Researcher: The target is sporulation protein YqfC from Eubacteriales, possibly a single domain of it: MKKNKTKNILIKSIKKGLTEGIELPNEIVLNIPLITIIGKNKIVIENFKNIVQYSNENIKVNTSCGIFEIVGKSLFLKELNKNKILIKGILKQFEFM

The starting antibody Fv, numbered sequentially along each chain, is: VH: EVQLQQSGPELVKPGASVKVSCKASGYTFTDFHIYWVKQNHGESLEWIAYINPGRDRTFYNQKFQGKATVTLDKSSSTAFMHLNSLTSEDSAVYYCARITGPSDFWGQGTLVTVSA VL: QAVVTQESALTTSPGETVTLTCRSSTGAVTVAHGVNWVQEKPDHLFSGLIGVMGNRAPGVPARFSGSLTGDKAVLTITGAQTEDEAIYFCALRFGDDVVFGGGTKLTVL

A model of the two together, with the target as the first chain:
């Protein structure tokens, strides 16, 4: 049974405090997506299921927490493997759908 | 199950217009793009346009600018493609498709025949 | 204008492994091209096979796989079966434009 840790990817800090008492830490424990935004031009997504939509202005990634939508300009996949999606472009908006 | 059900075949005269429909079911219509594709009699495929129902954005292949207009009706989960000023070169099978979804689904195709 | 090139025809036998290729006139095919593979069976019956991540569509047999190899996208059918006789298209994205290859007619004898 997996907890949907919802948009709060700040779980790392909270789970560190909880791990001492209960369970092994952190976002790796459950297939929760780890989403890293680097500046305004890179985003890395780990622990995802598949890509749902791919276009210059819109990329959608299916995750255990729902579909994560990226809105921007000139978006493209720079890297894609079982462990990681690296997206580059001009990043404008993000949300879980 | 995901389905894209297209309208039936059209037989029209040169200069006429036609509107092809594509009704989506089995998924949330606004979550995925709908593509329109032309299959020529030589069996080659050409992308015409796509529409993002969730953002109301439409993108056209430049070759079909002025020829094709795509629209949608969210309340009926239906996409439309309007072809104007038809000539014999527009005779083809036209498809709607949901490309780059969890799995790619295609409509059954709509034959458009332009004959004098 | 980008041109996407596939073999026009390939012949294989049941049980054989066959490889279909997809090349771009603009250079190497990369993940940025968002490769899709589509099967056309008789009477214009199109169905998706392989998506952008190389994932199989639901119901697609495990013998189908997609990859990027060298400068091209590759569809591999491991242990071809007679029902795999079809036309196979790849599609590549160039920005918002989608370009289809000419299709490969696979014959299984």
């Amino acid at each position: 049974m997996k907890k949907n840790k919802t948009k709060n990817i700040l779980i790392k800090s909270i789970k560190k405090g909880l791990t001492e008492g209960i369970e092994l830490p952190n976002e790796i424990v459950l297939n929760i997506p780890l989403i890293t935004i680097i500046g305004k031009n890179k985003i890395v997504i780990e622990n995802f299921k598949n890509i749902v939509q791919y276009s210059n202005e819109n990329i959608k990634v299916n995750t255990s927490c729902g579909i994560f939508e990226i809105v921007g300009k000139s978006l493209f996949l720079k890297e894609l493997n079982k462990n990681k999606i690296l997206i580059k472009g001009i990043l404008k908006q993000f949300e879980f759908m | 199950e995901v389905q894209l059900q297209q309208s039936g075949p059209e037989l029209v005269k040169p200069g006429a217009s036609v509107k092809v429909s594509c009704k989506a079911s089995g998924y949330t219509f606004t979550d995925f793009h709908i593509y329109w594709v032309k299959q020529n009699h030589g069996e080659s495929l050409e992308w015409i346009a796509y529409i993002n129902p969730g953002r109301d954005r439409t993108f056209y292949n430049q070759k079909f600018q002025g020829k094709a207009t795509v629209t949608l009706d969210k309340s009926s989960s239906t996409a439309f493609m309007h072809l104007n000023s038809l000539t014999s070169e527009d005779s083809a099978v036209y498809y709607c498709a949901r490309i780059t979804g969890p799995s790619d689904f295609w409509g059954q195709g709509t034959l458009v025949t332009v004959s004098a | 204008q980008a041109v996407v090139t596939q073999e026009s025809a390939l012949t294989t036998s049941p049980g054989e492994t066959v490889t279909l290729t997809c090349r771009s006139s603009t250079g190497a095919v990369t993940v940025a091209h968002g490769v899709n593979w589509v099967q056309e069976k008789p009477d214009h019956l199109f169905s998706g096979l392989i998506g952008v991540m190389g994932n199989r569509a639901p119901g697609v047999p495990a013998r189908f796989s997609g990859s990027l190899t060298g400068d091209k996208a590759v569809l591999t059918i491991t242990g071809a079966q007679t029902e795999d006789e079809a036309i196979y298209f790849c599609a590549l994205r160039f920005g918002d434009d989608v370009v289809f290859g000419g299709g490969t007619k696979l014959t299984v004898l």

Modeller: No binder here has been made or tested; all structures and binding effects are predictions.

Researcher: In the first trial, does light-chain D96N lose or gain affinity?

Modeller: It is predicted to lose affinity. In CDR-L3, D96 rests against target N56 and hydrogen-bonds to its backbone, whereas asparagine only grazes N56 and E57. The neutral amide may be a poorer acceptor for that bond.

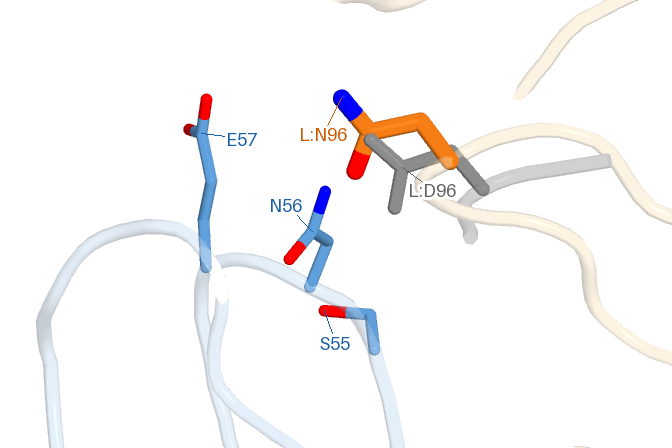
Light-chain D96N near target S55, N56 and E57, with the old side chain gray, the new one orange and target residues blue. Each close-up shows one of several predicted models, with close polar atoms joined by dashes; the text goes by what most predictions agree on, which may be fewer bonds.

Researcher: What would you expect from heavy-chain H33F with light-chain A57M/D96N?

Modeller: Much weaker binding, probably, with no reliable placement on the target. H33 in CDR-H1 hydrogen-bonds to target Q53, which a phenylalanine side chain cannot do. A57 has no steady contact, and D96N is already unfavorable alone, so the blame cannot be divided.

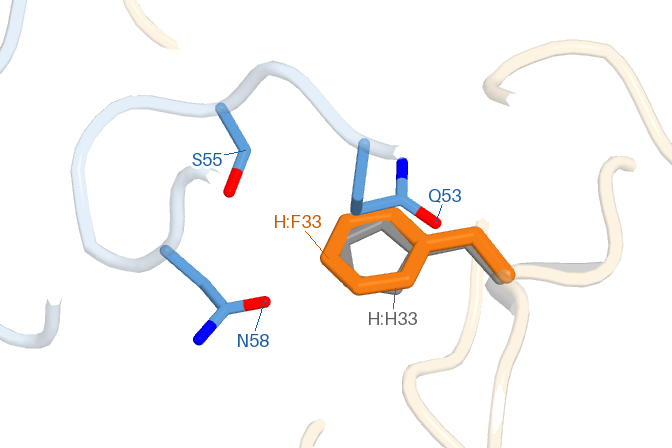
Heavy-chain H33F laid onto the earlier pose, near target Q53, S55 and N58.

Researcher: Does heavy-chain D31G/H33F keep, gain or lose binding?

Modeller: It is likely to lose a great deal, and its position is again uncertain. D31 bonds to target K60 through its backbone. Glycine retains that backbone but may loosen CDR-H1, while phenylalanine removes the polar ring beside Q53.

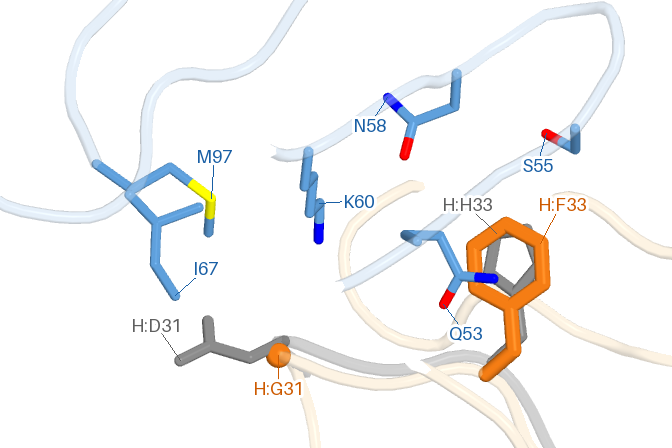
Heavy-chain D31G/H33F laid onto the earlier pose, near target Q53, K60 and their neighbors.

Researcher: Does light-chain R93H raise or lower affinity?

Modeller: Predicted affinity falls sharply, and no dependable pose emerges. R93 in CDR-L3 lies along target Y54 and S55 and bonds to the Y54 backbone. Histidine is probably too short to do the same.

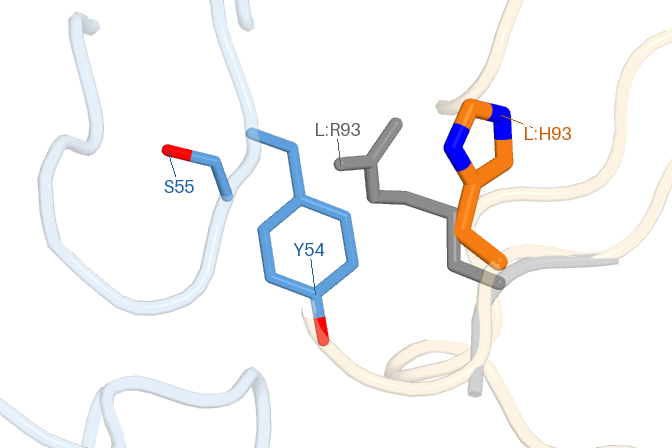
Light-chain R93H laid onto the earlier pose, near target Y54 and S55.

Researcher: What should heavy-chain F32V with light-chain G95R do?

Modeller: Expect roughly unchanged binding, so the start remains the running best. Valine in CDR-H1 reduces phenylalanine's contact with target V52 to a light touch on V52 and Q53. Arginine in CDR-L3 only brushes N56 and S74.

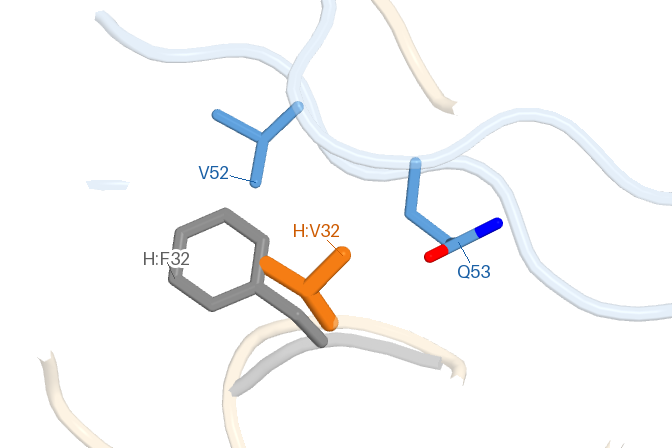
Heavy-chain F32V near target V52 and Q53.

Researcher: Is binding kept, gained or lost with heavy-chain P102L and light-chain G34A/G95T?

Modeller: It is likely to weaken, although all three positions gain contact. L102 in CDR-H3 pairs backbones with target I51, A34 in CDR-L1 meets Y54, and the T95 backbone bonds to N56. Heavy-chain T100 loses touch with Q53, but the contacts do not clearly explain the decline.

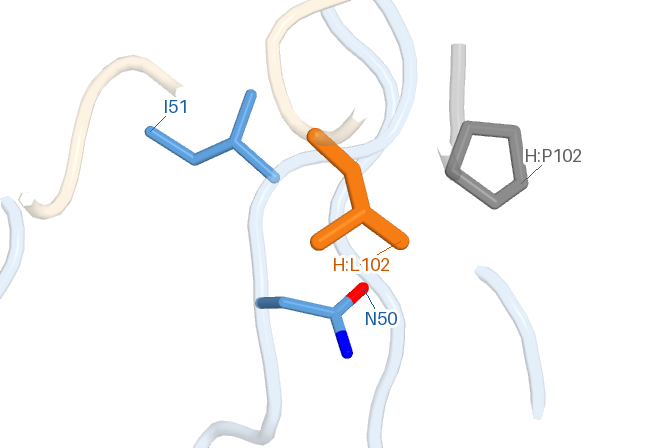
Heavy-chain P102L near target N50 and I51, with the old binder laid onto the new pose.

Researcher: Does heavy-chain F59Y/I99L lose or gain affinity?

Modeller: The prediction is a large loss, with no trustworthy pose. F59 in CDR-H2 leans on target E57, while I99 in CDR-H3 has no steady contact. The added hydroxyl or altered branching may disturb the loops, but the cause is unclear.

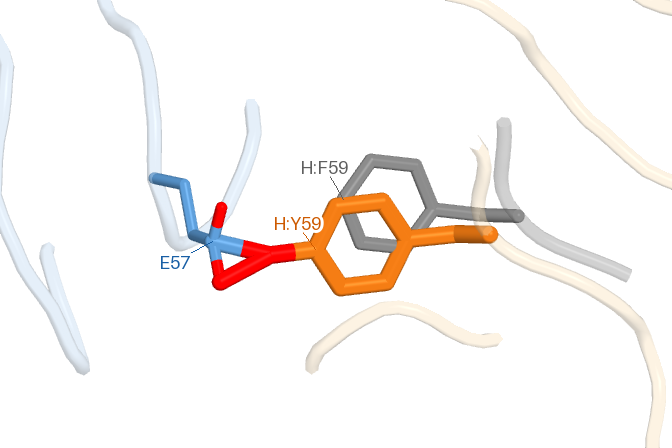
Heavy-chain F59Y near target E57.

Researcher: What would you expect from heavy-chain H33Q alone?

Modeller: Weaker binding, likely, and an unresolved placement. Glutamine can hydrogen-bond, yet it does not stand in for histidine at target Q53. With the phenylalanine variants, this suggests that both ring shape and polarity matter.

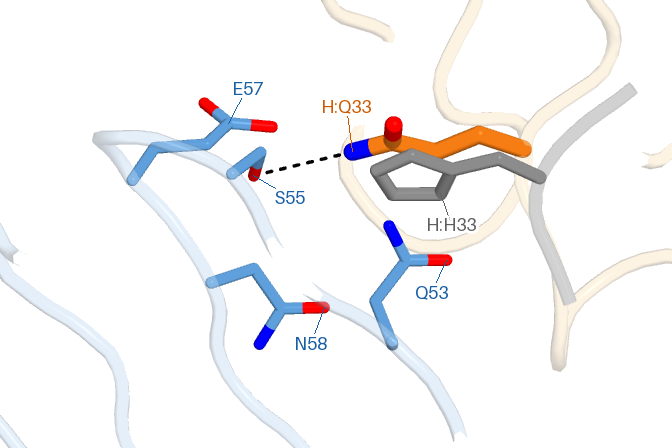
Heavy-chain H33Q near target Q53, S55, E57 and N58.

Researcher: Does heavy-chain T100W/P102Y keep, gain or lose binding?

Modeller: It is likely to gain, and it becomes the running best. T100 simply rests on target Q53, whereas W100 lies against Y54 and bonds through its backbone to Q53 and Y54. P102 grazes N50, whereas Y102 sits against it and pairs backbones with I51, using an amide hydrogen that proline lacks. Leucine makes that bond too in a weaker variant, so the bond alone is no guarantee.

Nearby, the heavy-chain I99 backbone bonds to Q53, light-chain A32 pairs backbones with L77, and light-chain V52 meets I51. These gains apparently outweigh the lost side-chain bonds from heavy-chain H33 to Q53 and light-chain R93 to Y54.

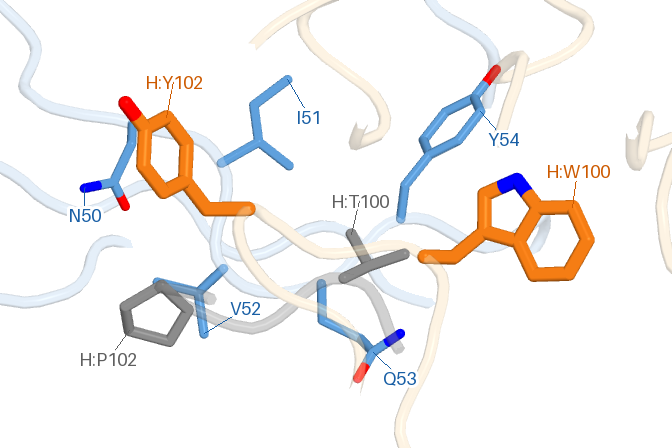
Heavy-chain T100W/P102Y beside target N50 through Y54.

Researcher: Relative to that, does heavy-chain N52F with light-chain D96N raise or lower affinity?

Modeller: Predicted affinity drops. In CDR-H2, N52 gives up a hydrogen bond to target E57 for phenylalanine's contact with N58, while light-chain N96 still rests on N56. Heavy-chain H33 gains bonds to Q53 and S55, but I99 and W100 lose theirs to Q53, and F32 leaves V52. The bulky ring may shift the heavy chain.

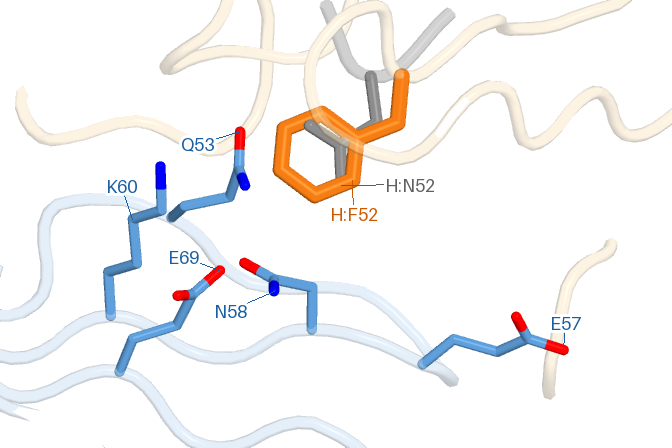
Heavy-chain N52F near target E57, N58 and their neighbors.

Researcher: What should heavy-chain T30E/D31Q with light-chain A32I do?

Modeller: Expect weaker binding. The heavy-chain contacts with target K60 hardly change. In CDR-L1, I32 retains alanine's contacts with Y54 and F76 but loses the backbone pairing with L77, perhaps because a branched side chain needs more room.

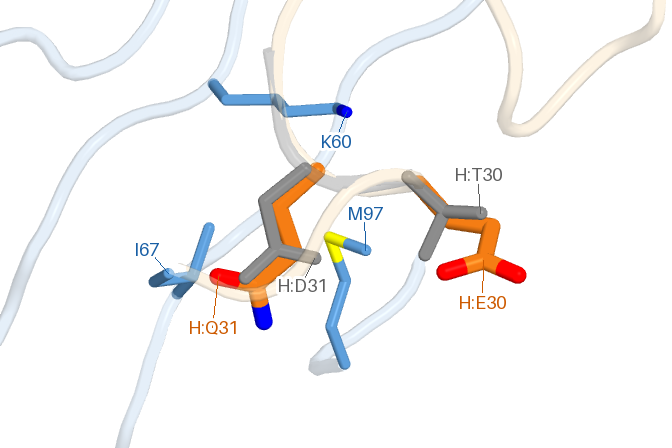
Heavy-chain T30E/D31Q near target K60, I67 and M97.

Researcher: Is binding kept, gained or lost with heavy-chain H33F/R55Y?

Modeller: A large loss is likely. F33 touches target Q53, S55 and N58, but the backbone bond to Q53 disappears. In CDR-H2, Y55 trades arginine's salt bridges with E69 and E95 for a hydrogen bond to E69 and contact with E69 and V71. Heavy-chain I99 and W100 also lose their Q53 bonds, and light-chain A32 its L77 bond. Every H33F variant so far fares badly, which casts suspicion on that replacement.

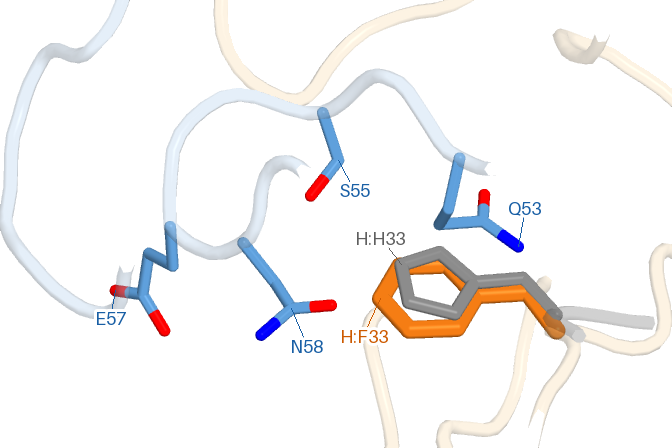
Heavy-chain H33F near target Q53, S55, E57 and N58.

Researcher: Does light-chain G95D lose or gain affinity?

Modeller: It is predicted to gain, and it is carried forward. Glycine grazes target N56, aspartate only skims N56 and S74, and neighboring light-chain D96 loosens its contact with N56. The contacts do not explain the gain, though replacing glycine might steady CDR-L3.

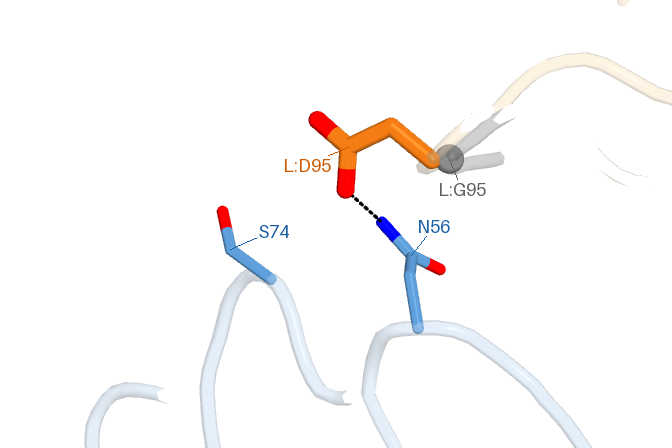
Light-chain G95D near target N56 and S74.

Researcher: What would you expect from heavy-chain F32L/Y102E with light-chain G34P?

Modeller: Much weaker binding, probably. E102 loses tyrosine's close fit to target N50 and its backbone pairing with I51. P34 presses on Y54, but neighboring light-chain A32 loses its bond there. L32 still meets V52 and adds Q53, and heavy-chain Y50 and N52 gain contacts with S55 and N58. The broken backbone bonds plausibly count for more.

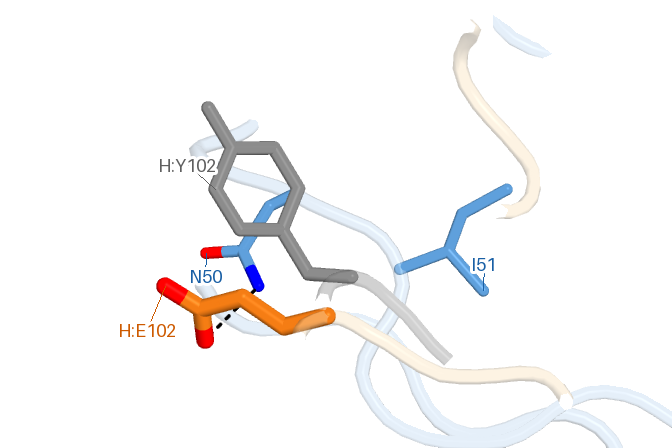
Heavy-chain Y102E near target N50 and I51.

Researcher: Does heavy-chain D31L/R55H with light-chain D96N keep, gain or lose binding?

Modeller: It is likely to gain, and it becomes the running best. L31 keeps the backbone bond to target K60 and adds contact with K60, I67 and M97, a largely greasy patch that should suit leucine. H55 exchanges the salt bridges for a bond to E69 and contact with E69 and V71. Heavy-chain Y50 and N52 gain bonds to E57 and N58, and light-chain R93 to N56.

N96 only brushes N56, as D96 does by this stage, so its earlier cost may no longer apply. No single replacement can take the credit.

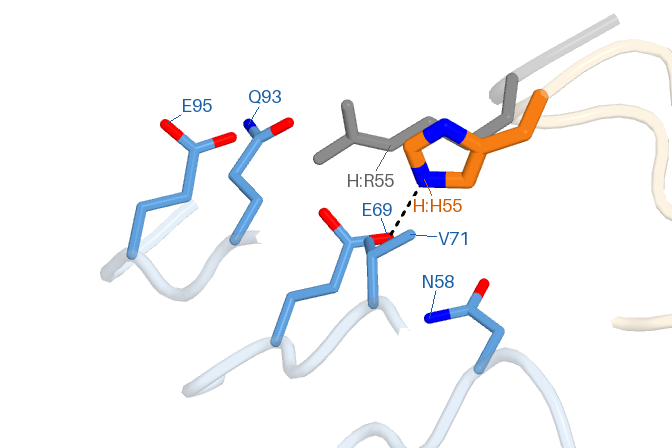
Heavy-chain R55H near target E69, V71 and E95.

Researcher: Does heavy-chain Y50K with light-chain G34A raise or lower affinity?

Modeller: Predicted affinity falls steeply, with no settled pose. Y50 in CDR-H2 hydrogen-bonds to target E57. Lysine offers a complementary charge but lacks the ring that may support the loop. G34, which grazes Y54, changes too, so either could be responsible.

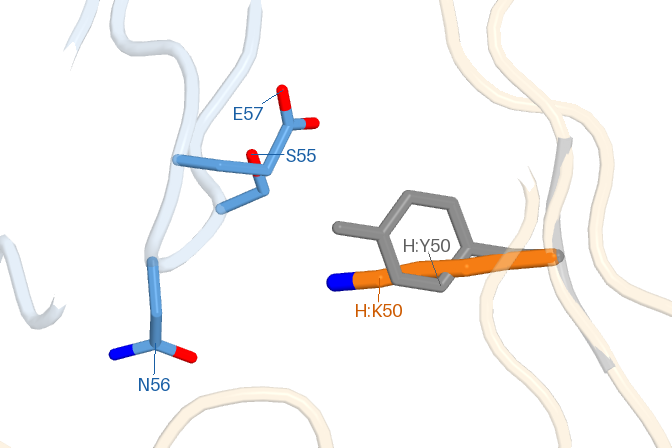
Heavy-chain Y50K laid onto the earlier pose, near target S55, N56 and E57.

Researcher: Which design is best overall?

Modeller: The one with heavy-chain D31L/R55H/T100W/P102Y and light-chain G95D/D96N. Its modelled interface is confident, and it is predicted to bind far better than the start: VH: EVQLQQSGPELVKPGASVKVSCKASGYTFTLFHIYWVKQNHGESLEWIAYINPGHDRTFYNQKFQGKATVTLDKSSSTAFMHLNSLTSEDSAVYYCARIWGYSDFWGQGTLVTVSA VL: QAVVTQESALTTSPGETVTLTCRSSTGAVTVAHGVNWVQEKPDHLFSGLIGVMGNRAPGVPARFSGSLTGDKAVLTITGAQTEDEAIYFCALRFDNDVVFGGGTKLTVL

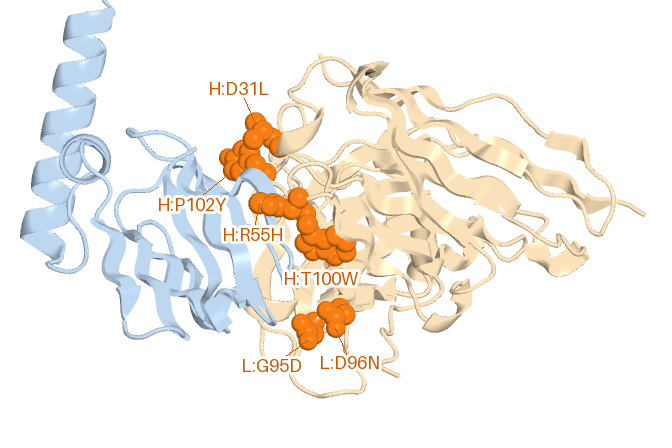
The final complex, with the target pale blue, the binder pale orange and side chains that differ from the start as orange spheres.

Researcher: What does this target want from a binder?

Modeller: The predictions favor backbone bonds to the target strand from I51 to Y54, made by a CDR-H3 with aromatic residues at heavy-chain 100 and 102. They favor histidine at heavy-chain 33 against Q53, and arginine's reach at light-chain 93 beside Y54 to N56.

Around that center, they favor heavy-chain L31 near I67 and M97, H55 near E69 and V71, and hydrogen-bonding Y50 and N52 near E57, where R57 supplies a salt bridge. On the light chain, they favor a small A32 beside F76, aspartate at 95, and hydrophobic V31 and M53 near L80, though those last two are never varied.

They disfavor replacing heavy-chain H33 or shortening light-chain R93. Less certainly, since these come in combinations, they disfavor glutamate at heavy-chain 102 and enlarging light-chain 32 or 34. Extra contacts appear to be a poor trade for lost backbone bonds.